# Editing a nanobody against an adenosylcobinamide kinase

Our target is adenosylcobinamide kinase/adenosylcobinamide-phosphate guanylyltransferase from Bacillota.

Here is its sequence: MIMITGGSFQNKTAYAMKATGLTESDIIDGAVCTAKDALEAKGIRNYHTLVKRIFMSGEDPLAFTEKLCKASAEAIIMDETGSGIVPIDKNDRLIREAVGRCGCIIAQNCHTVVRVCCGIPTIIKGAEK

And here is our starting nanobody, numbered sequentially along the chain: QVQLVESGGGSVQAGGSLRLSCAASGQTDSLRKVGWFRQAPGKEREGVAALLIVLGVTYYADSVKGRFTVSLDNAKNTVYLQMNSLKPEDTALYYCAAAKRASYIKPRPSEYDYWGQGTQVTVSA

Predicted complex (target, then binder):
Amino acid sequence: MIMITGGSFQNKTAYAMKATGLTESDIIDGAVCTAKDALEAKGIRNYHTLVKRIFMSGEDPLAFTEKLCKASAEAIIMDETGSGIVPIDKNDRLIREAVGRCGCIIAQNCHTVVRVCCGIPTIIKGAEK
Amino acid sequence: QVQLVESGGGSVQAGGSLRLSCAASGQTDSLRKVGWFRQAPGKEREGVAALLIVLGVTYYADSVKGRFTVSLDNAKNTVYLQMNSLKPEDTALYYCAAAKRASYIKPRPSEYDYWGQGTQVTVSA
């Protein structure tokens, strides 16, 4: 499994497809998919939004992410946390924390982690050069 | 749609070196992962090394780590396996394999779509 992270609008999904050979039809949208579809998917984009949706439904997104890492996923694409303004709303702070912790769980289960900054990918885990 | 042809096998004394080549032809731009496998008589085929083509990430089995190096020449569509400090235990039929998916780094035969015919490596004591 590979993780692609970085800021919003960094062409992360296009890079994930190039690196893995996954097609657009292999990658579902975490913003609108069901949890069941995510567990069966080869690739998931907007995973940070799926974490938010799971949290808001009263489910445990960390437990879900642990299960996901043992399922079918080959690529996880998500925005990184910790950039920009710290939320004032209590739920938004908890969601930000959950996204960060889910990202750590994913990264631990990936052979490769890539961060995309300004459209430039950098391997931050898995490079034996 | 992709053909793989290995070469460079042969006989060598223990401590010697060999370089295997795997020439790829056909729709090679679809490839994302290459791997080297080996099979000794009476044993199961085992993964030796892998390279993720786009990412440049490599994997080596513990038995060959530090002695074998996988590399790719994109201009020639050729994968190499440099084998140094060879041991009699390295004696096997060596296969080149390629995959359209790079989901896993540890080479498992079921993840590879295309296979070469194999090249024999024999290491004498």
């Amino acid at each position: 499994m590979i993780m692609i992270t970085g800021g919003s609008f960094q062409n992360k999904t296009a890079y994930a497809m190039k690196a893995t050979g996954l097609t657009e039809s292999d990658i579902i949208d975490g913003a609108v998919c069901t949890a069941k579809d995510a567990l069966e998917a080869k690739g998931i984009r907007n995973y940070h939004t799926l974490v938010k949706r799971i949290f808001m439904s009263g489910e445990d997104p960390l437990a879900f992410t642990e299960k996901l890492c043992k399922a079918s996923a080959e690529a996880i694409i998500m925005d990184e946390t910790g950039s920009g303004i710290v939320p004032i709303d209590k739920n938004d702070r908890l969601i930000r924390e959950a996204v960060g912790r889910c990202g750590c769980i994913i990264a631990q289960n990936c052979h490769t982690v890539v961060r995309v900054c300004c459209g430039i990918p950098t391997i931050i885990k898995g490079a034996e050069k | 749609q992709v053909q793989l042809v290995e070469s460079g096998g042969g006989s060598v004394q223990a401590g010697g070196s060999l370089r295997l080549s795997c020439a790829a032809s056909g729709q090679t731009d679809s490839l994302r992962k290459v791997g080297w496998f080996r099979q000794a008589p009476g044993k199961e085929r085992e993964g030796v090394a892998a390279l993720l083509i786009v990412l440049g990430v490599t994997y080596y089995a513990d038995s060959v780590k530090g002695r074998f190096t996988v590399s790719l020449d994109n201009a020639k569509n050729t994968v190499y396996l440099q084998m140094n400090s060879l041991k009699p235990e390295d004696t096997a039929l060596y296969y080149c394999a390629a995959a359209k998916r790079a989901s896993y780094i540890k080479p498992r035969p079921s993840e590879y779509d295309y296979w070469g015919q194999g090249t024999q490596v024999t290491v004498s004591a």

All structures and binding effects here are computed rather than measured, so they may be mistaken.

## Step 1: L55I

We begin in the binder's CDR2 loop with L55I. The leucine rests against target residues I2, Y15, A19 and T112.

The edit is predicted to boost binding, and it joins the parent sequence, our best design so far. Isoleucine gives up Y15 but reaches the target's V114 and I123, and binder V57 now meets I123 too. Branching nearer the backbone probably fits these hydrophobic strand residues better.

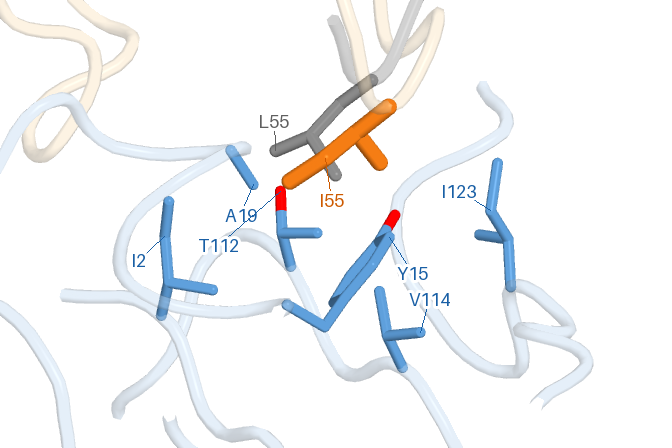
L55I, with the old side chain gray, the new one orange, and target residues I2, Y15, A19, T112, V114 and I123 blue. These views use one predicted model apiece and draw its polar contacts as dashes; only those that persist from model to model count as bonds in the text.

## Step 2: R101H

Now look at CDR3 and R101H. The arginine lies against target G21 and L22 and forms a salt bridge with E74, although the target's positive K42 is close by.

This is predicted to be highly damaging, so we keep R101. The binder can no longer be placed reliably, but a shorter, mostly neutral histidine would plausibly lose the salt bridge.

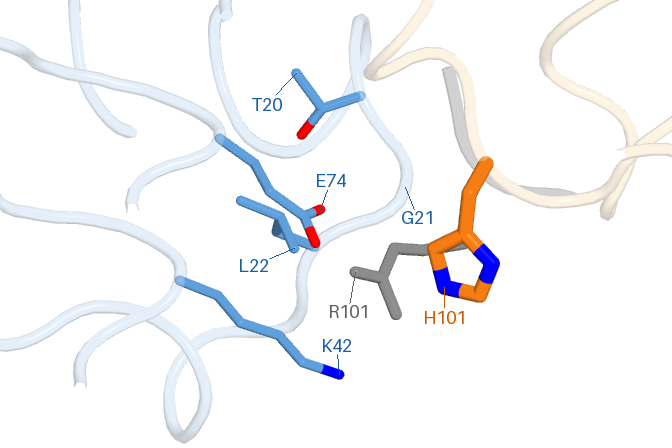
R101H beside target G21, L22, K42 and E74.

## Step 3: L52Y, A102F and Y104K

Here L52Y in CDR2 comes with A102F and Y104K in CDR3. Binder L52 only grazes target I2, H111 and T112, while binder Y104 brushes target M1, A73 and H111. A102 makes a backbone-to-backbone hydrogen bond with target T20.

Together they are predicted to diminish binding sharply, and all are dropped. There is no trustworthy structure to inspect. A ring at 102 might crowd the backbone pairing, but we cannot single out one edit.

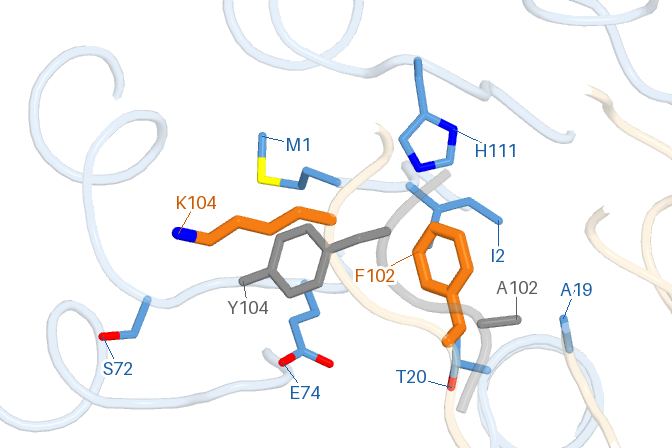
A102F and Y104K near target M1, T20, E74 and H111.

## Step 4: L52F, A102I and Y104S

The same positions now receive L52F, A102I and Y104S. Remember that L52 and Y104 only skim the target, while A102 pairs with the backbone of target T20.

The combination is predicted to be damaging, though less so than the previous one, and the parent sequence stands. Again the binder's placement is uncertain. Both sets enlarge residues 52 and 102 and remove Y104, so any of these could contribute.

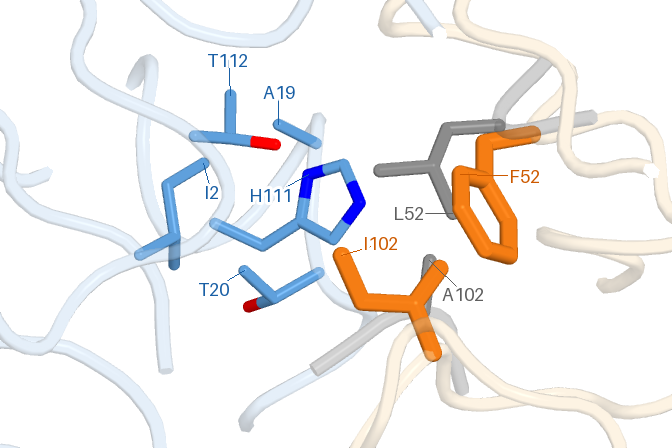
A102I and L52F with target I2, A19, T20, H111 and T112.

## Step 5: T58A

Back in CDR2, T58A trims a threonine that has no consistent contact with the target.

It is predicted to be tolerated, with binding about unchanged, and is not carried forward. Alanine gains a backbone-to-backbone hydrogen bond with target A127 and touches K129. Notice that extra contacts in a model need not bring a benefit.

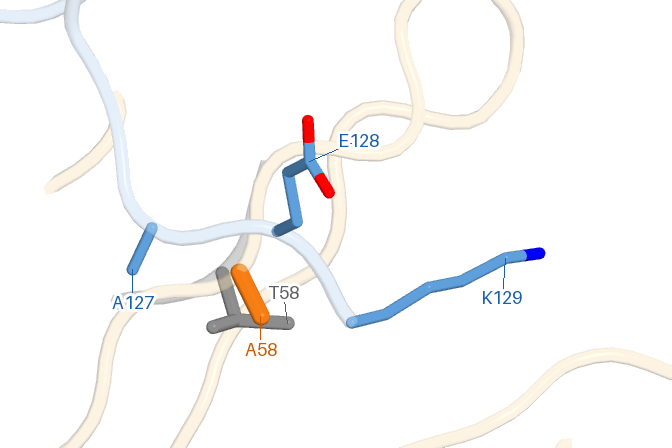
T58A alongside target A127, E128 and K129.

## Step 6: R32K, Y104T and I105R

Next, R32K in CDR1 accompanies Y104T and I105R in CDR3. R32 hydrogen-bonds to the backbone of target K18 and leans on T20 and G21. Binder Y104 makes only glancing contact, and I105 sits against target H111.

This set is predicted to be advantageous, and all of it enters the parent sequence. K32 keeps arginine's contacts, and T104 just brushes H111. R105 hydrogen-bonds to the backbones of target H111 and G126 and forms a salt bridge with E128. Its long, polar reach is a tempting explanation, though this step cannot divide the credit.

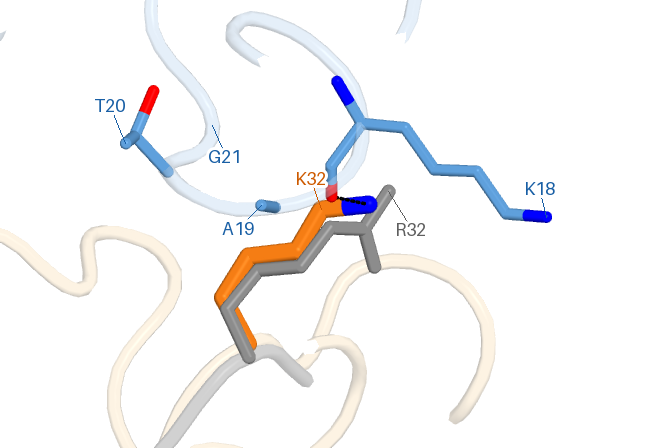
R32K next to target K18, A19, T20 and G21.

## Step 7: S103T

What does one methyl group do? S103T adds it to a CDR3 serine that hydrogen-bonds to target E74 and, through its own backbone, to H111.

The prediction is a boost in binding, so we keep T103. Both hydrogen bonds survive, and threonine also nestles against target T20 and L22. Binder K32 loses touch with T20, and R101 with G21, but filling this small space apparently outweighs those losses.

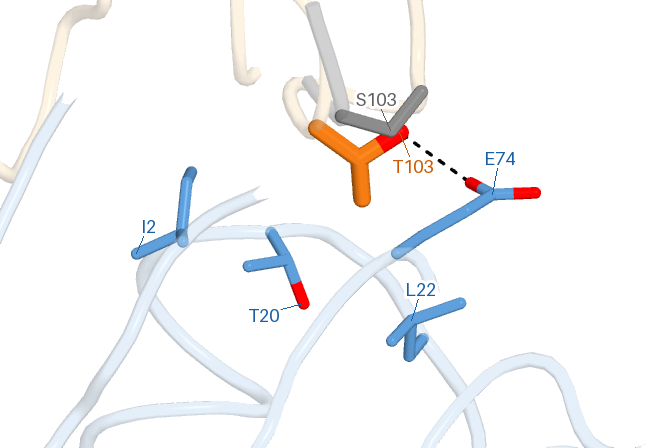
S103T among target I2, T20, L22 and E74.

## Step 8: I55L, A102S and T104G

Now consider I55L, A102S and T104G. I55 occupies the target patch of I2, A19, T112, V114 and I123. A102 pairs with the backbone of target T20, and T104 skims H111.

Binding is predicted to diminish greatly, and none is retained. Leucine returns to target Y15 and leaves I2, V114 and I123, while S102 keeps the backbone bond and G104 remains peripheral. Binder V57 also loses I123, and T103 loses T20 and L22. Undoing step 1 probably contributes, and glycine may loosen CDR3.

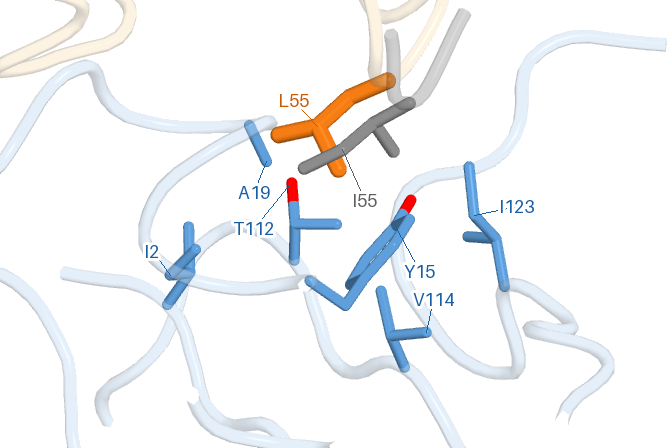
I55L with target I2, Y15, A19, T112, V114 and I123.

## Step 9: K32S

In CDR1, K32S replaces the lysine that hydrogen-bonds to the backbone of target K18 and lies along K18 and G21.

This edit is predicted to be severely damaging, so lysine stays. Serine hardly reaches the target stretch from K18 to G21, and the hydrogen bond is gone. Since arginine and lysine both make that bond, length seems to matter here, perhaps along with positive charge.

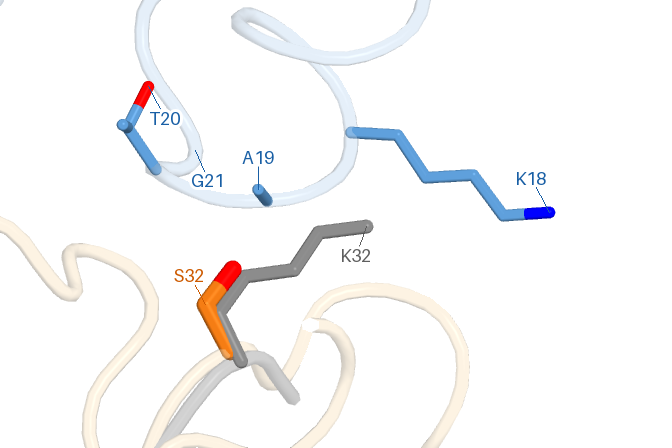
K32S facing target K18, A19, T20 and G21.

## Step 10: R105Q

R105Q changes the CDR3 arginine that rests on target H111 and G126 and hydrogen-bonds to both backbones. Its E128 salt bridge is not seen in the current parent sequence.

Glutamine is predicted to diminish binding, and we set it aside. It still touches H111, bonding to it through its own backbone, but loses G126. A shorter, neutral side chain apparently cannot bridge the two.

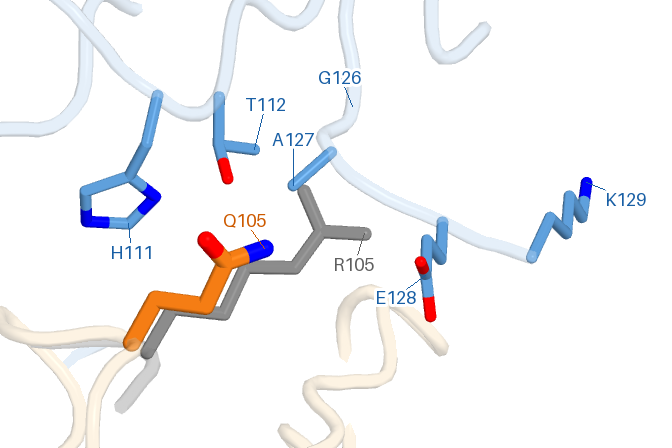
R105Q near target H111, T112, G126 and E128.

## Step 11: K32R, I55L and T103S

K32R, I55L and T103S each restore a starting residue. K32 bonds to the backbone of target K18, I55 fills the hydrophobic patch, and T103 contacts target T20, L22, E74 and H111.

The reversal is predicted to be very damaging, leaving the parent sequence as it is. R32 keeps its hydrogen bond. However, L55 loses target I2, V114 and I123, and S103 loses T20, L22 and the E74 hydrogen bond while gaining a backbone bond to M1. Steps 1 and 7 suggest that these latter two edits account for much of the cost.

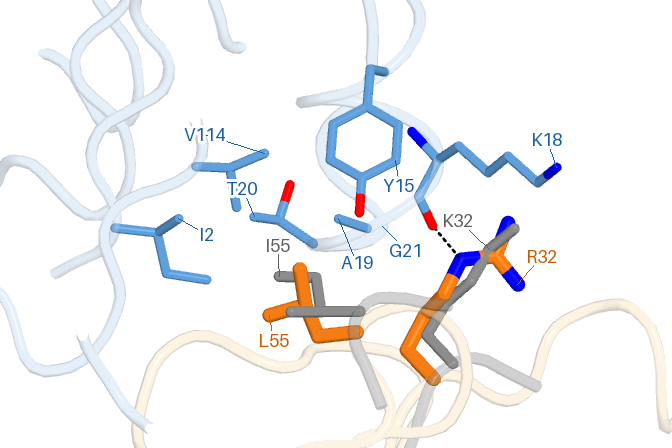
I55L and K32R with target I2, Y15, K18, G21 and V114.

## Step 12: V57L

V57L lengthens a CDR2 valine that touches target I123.

A loss is predicted: the edit diminishes modelled binding, and valine remains. Leucine itself reaches further, adding target T112, G126 and A127. But watch its neighbours: binder I55 loses I2 and V114, and V54 loses Y15. The larger side chain seems to gain its contacts by unseating the rest of the loop.

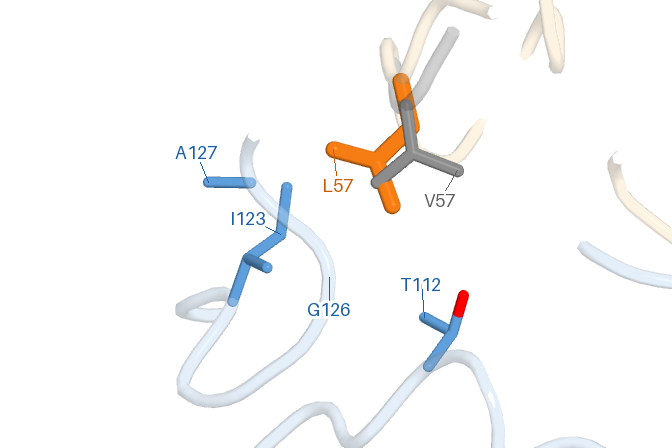
V57L beside target T112, I123, G126 and A127.

## Step 13: T104L

In CDR3, T104L replaces a threonine that only brushes target H111.

It is predicted to diminish binding steeply, so we keep T104. Leucine makes the same faint contact, and the interface therefore offers no explanation. An effect on the loop's shape is possible, but that is a guess.

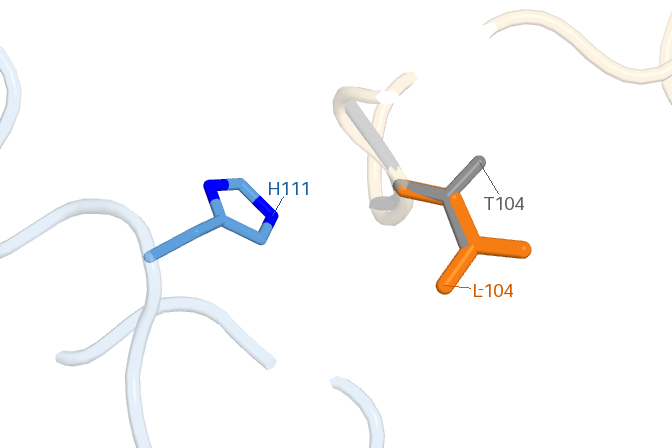
T104L next to target H111.

## Step 14: L31I

Over in CDR1, L31I alters a leucine with no lasting target contact.

The edit is predicted to be advantageous and becomes part of the parent sequence. Isoleucine has no lasting contact either, so contacts do not explain the gain. It might help position the neighbouring binder residue K32.

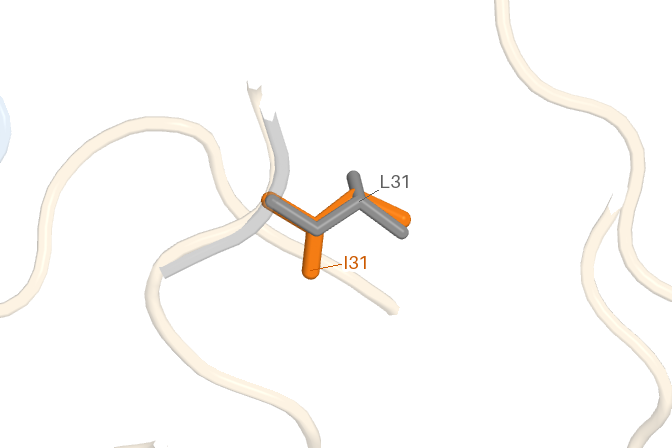
L31I, with no target residue near enough to draw.

## Step 15: R105Y

R105Y puts an aromatic ring in CDR3. The arginine here bonds to the backbones of target H111 and G126, and now to T112 as well.

Tyrosine is predicted to be strongly damaging and is discarded. It rests against H111 but makes none of those hydrogen bonds. Taken with glutamine, this suggests that the site favors arginine's flexible reach and multiple hydrogen-bond donors.

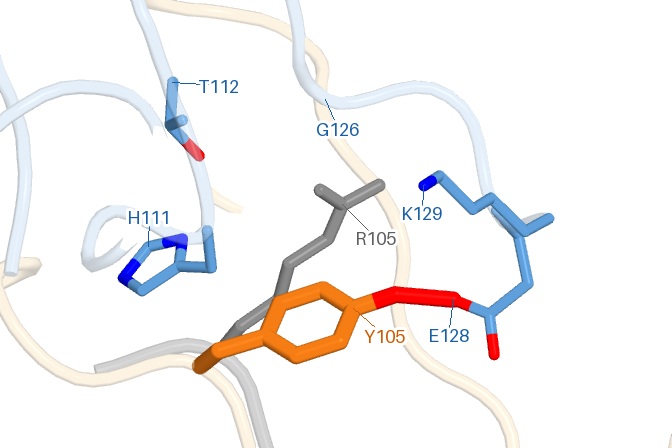
R105Y near target H111, T112, G126, E128 and K129.

## Step 16: I55T

With I55T we revisit the CDR2 isoleucine seated against target I2, A19, T112, V114 and I123.

Predicted binding diminishes drastically, and I55 stays. No dependable arrangement of the complex emerges. Threonine branches as isoleucine does, but it is smaller and polar, which probably suits this largely hydrophobic patch poorly.

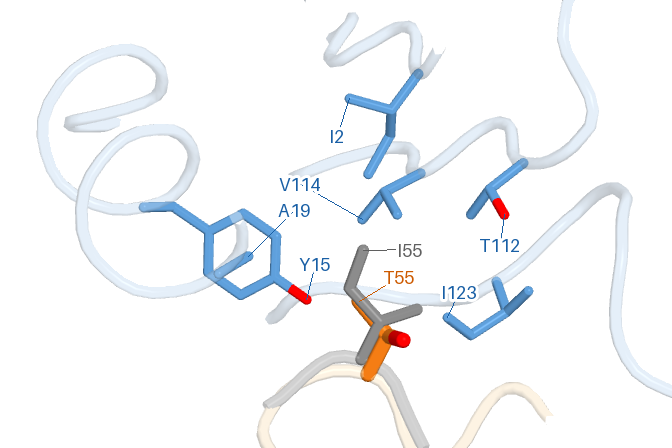
I55T among target I2, Y15, A19, T112, V114 and I123.

## What this target wants from a binder

Our best design is the one from step 14. It carries L31I, R32K, L55I, S103T, Y104T and I105R, which together are predicted to boost binding greatly over the start, with a confidently modelled interface.

Here is its sequence: QVQLVESGGGSVQAGGSLRLSCAASGQTDSIKKVGWFRQAPGKEREGVAALLIVIGVTYYADSVKGRFTVSLDNAKNTVYLQMNSLKPEDTALYYCAAAKRATTRKPRPSEYDYWGQGTQVTVSA

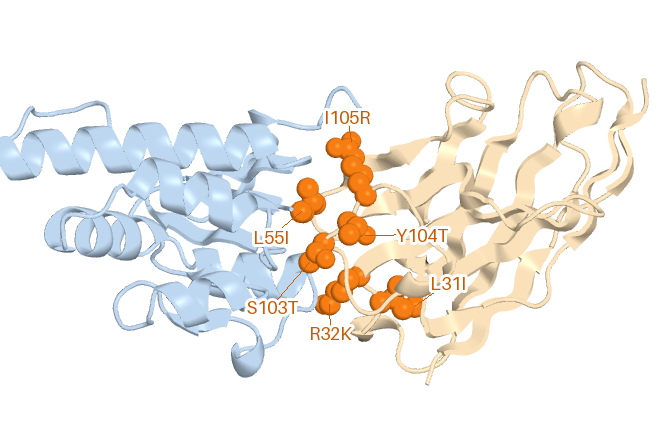
The whole final complex, with the target pale blue, the binder pale orange, and side chains that differ from the start as orange spheres.

So what do the predictions favor? In CDR2, they favor a closely fitted hydrophobic surface: isoleucine at 55 against target I2, V114 and I123, flanked by valines at 54 and 57. In CDR1, they favor a long, positive side chain at 32 that reaches the backbone of target K18, with isoleucine beside it at 31.

In CDR3, the favored pattern has R101 pairing with target D26 and E74, and A102 bonding to the backbone of target T20. T103 combines a hydrogen bond to E74 with a snug fit against T20 and L22, while R105 bridges the backbones of target H111 and G126.

The predictions argue against leucine or threonine at 55, leucine at 57 or 104, serine at 32, histidine at 101, and glutamine or tyrosine at 105. Extra bulk at 52 and 102 is suspect too, though it appears only in combined edits. And when you judge an edit, look beyond its own contacts, because neighbours can lose theirs, and residues that scarcely meet the target can still shift predicted binding.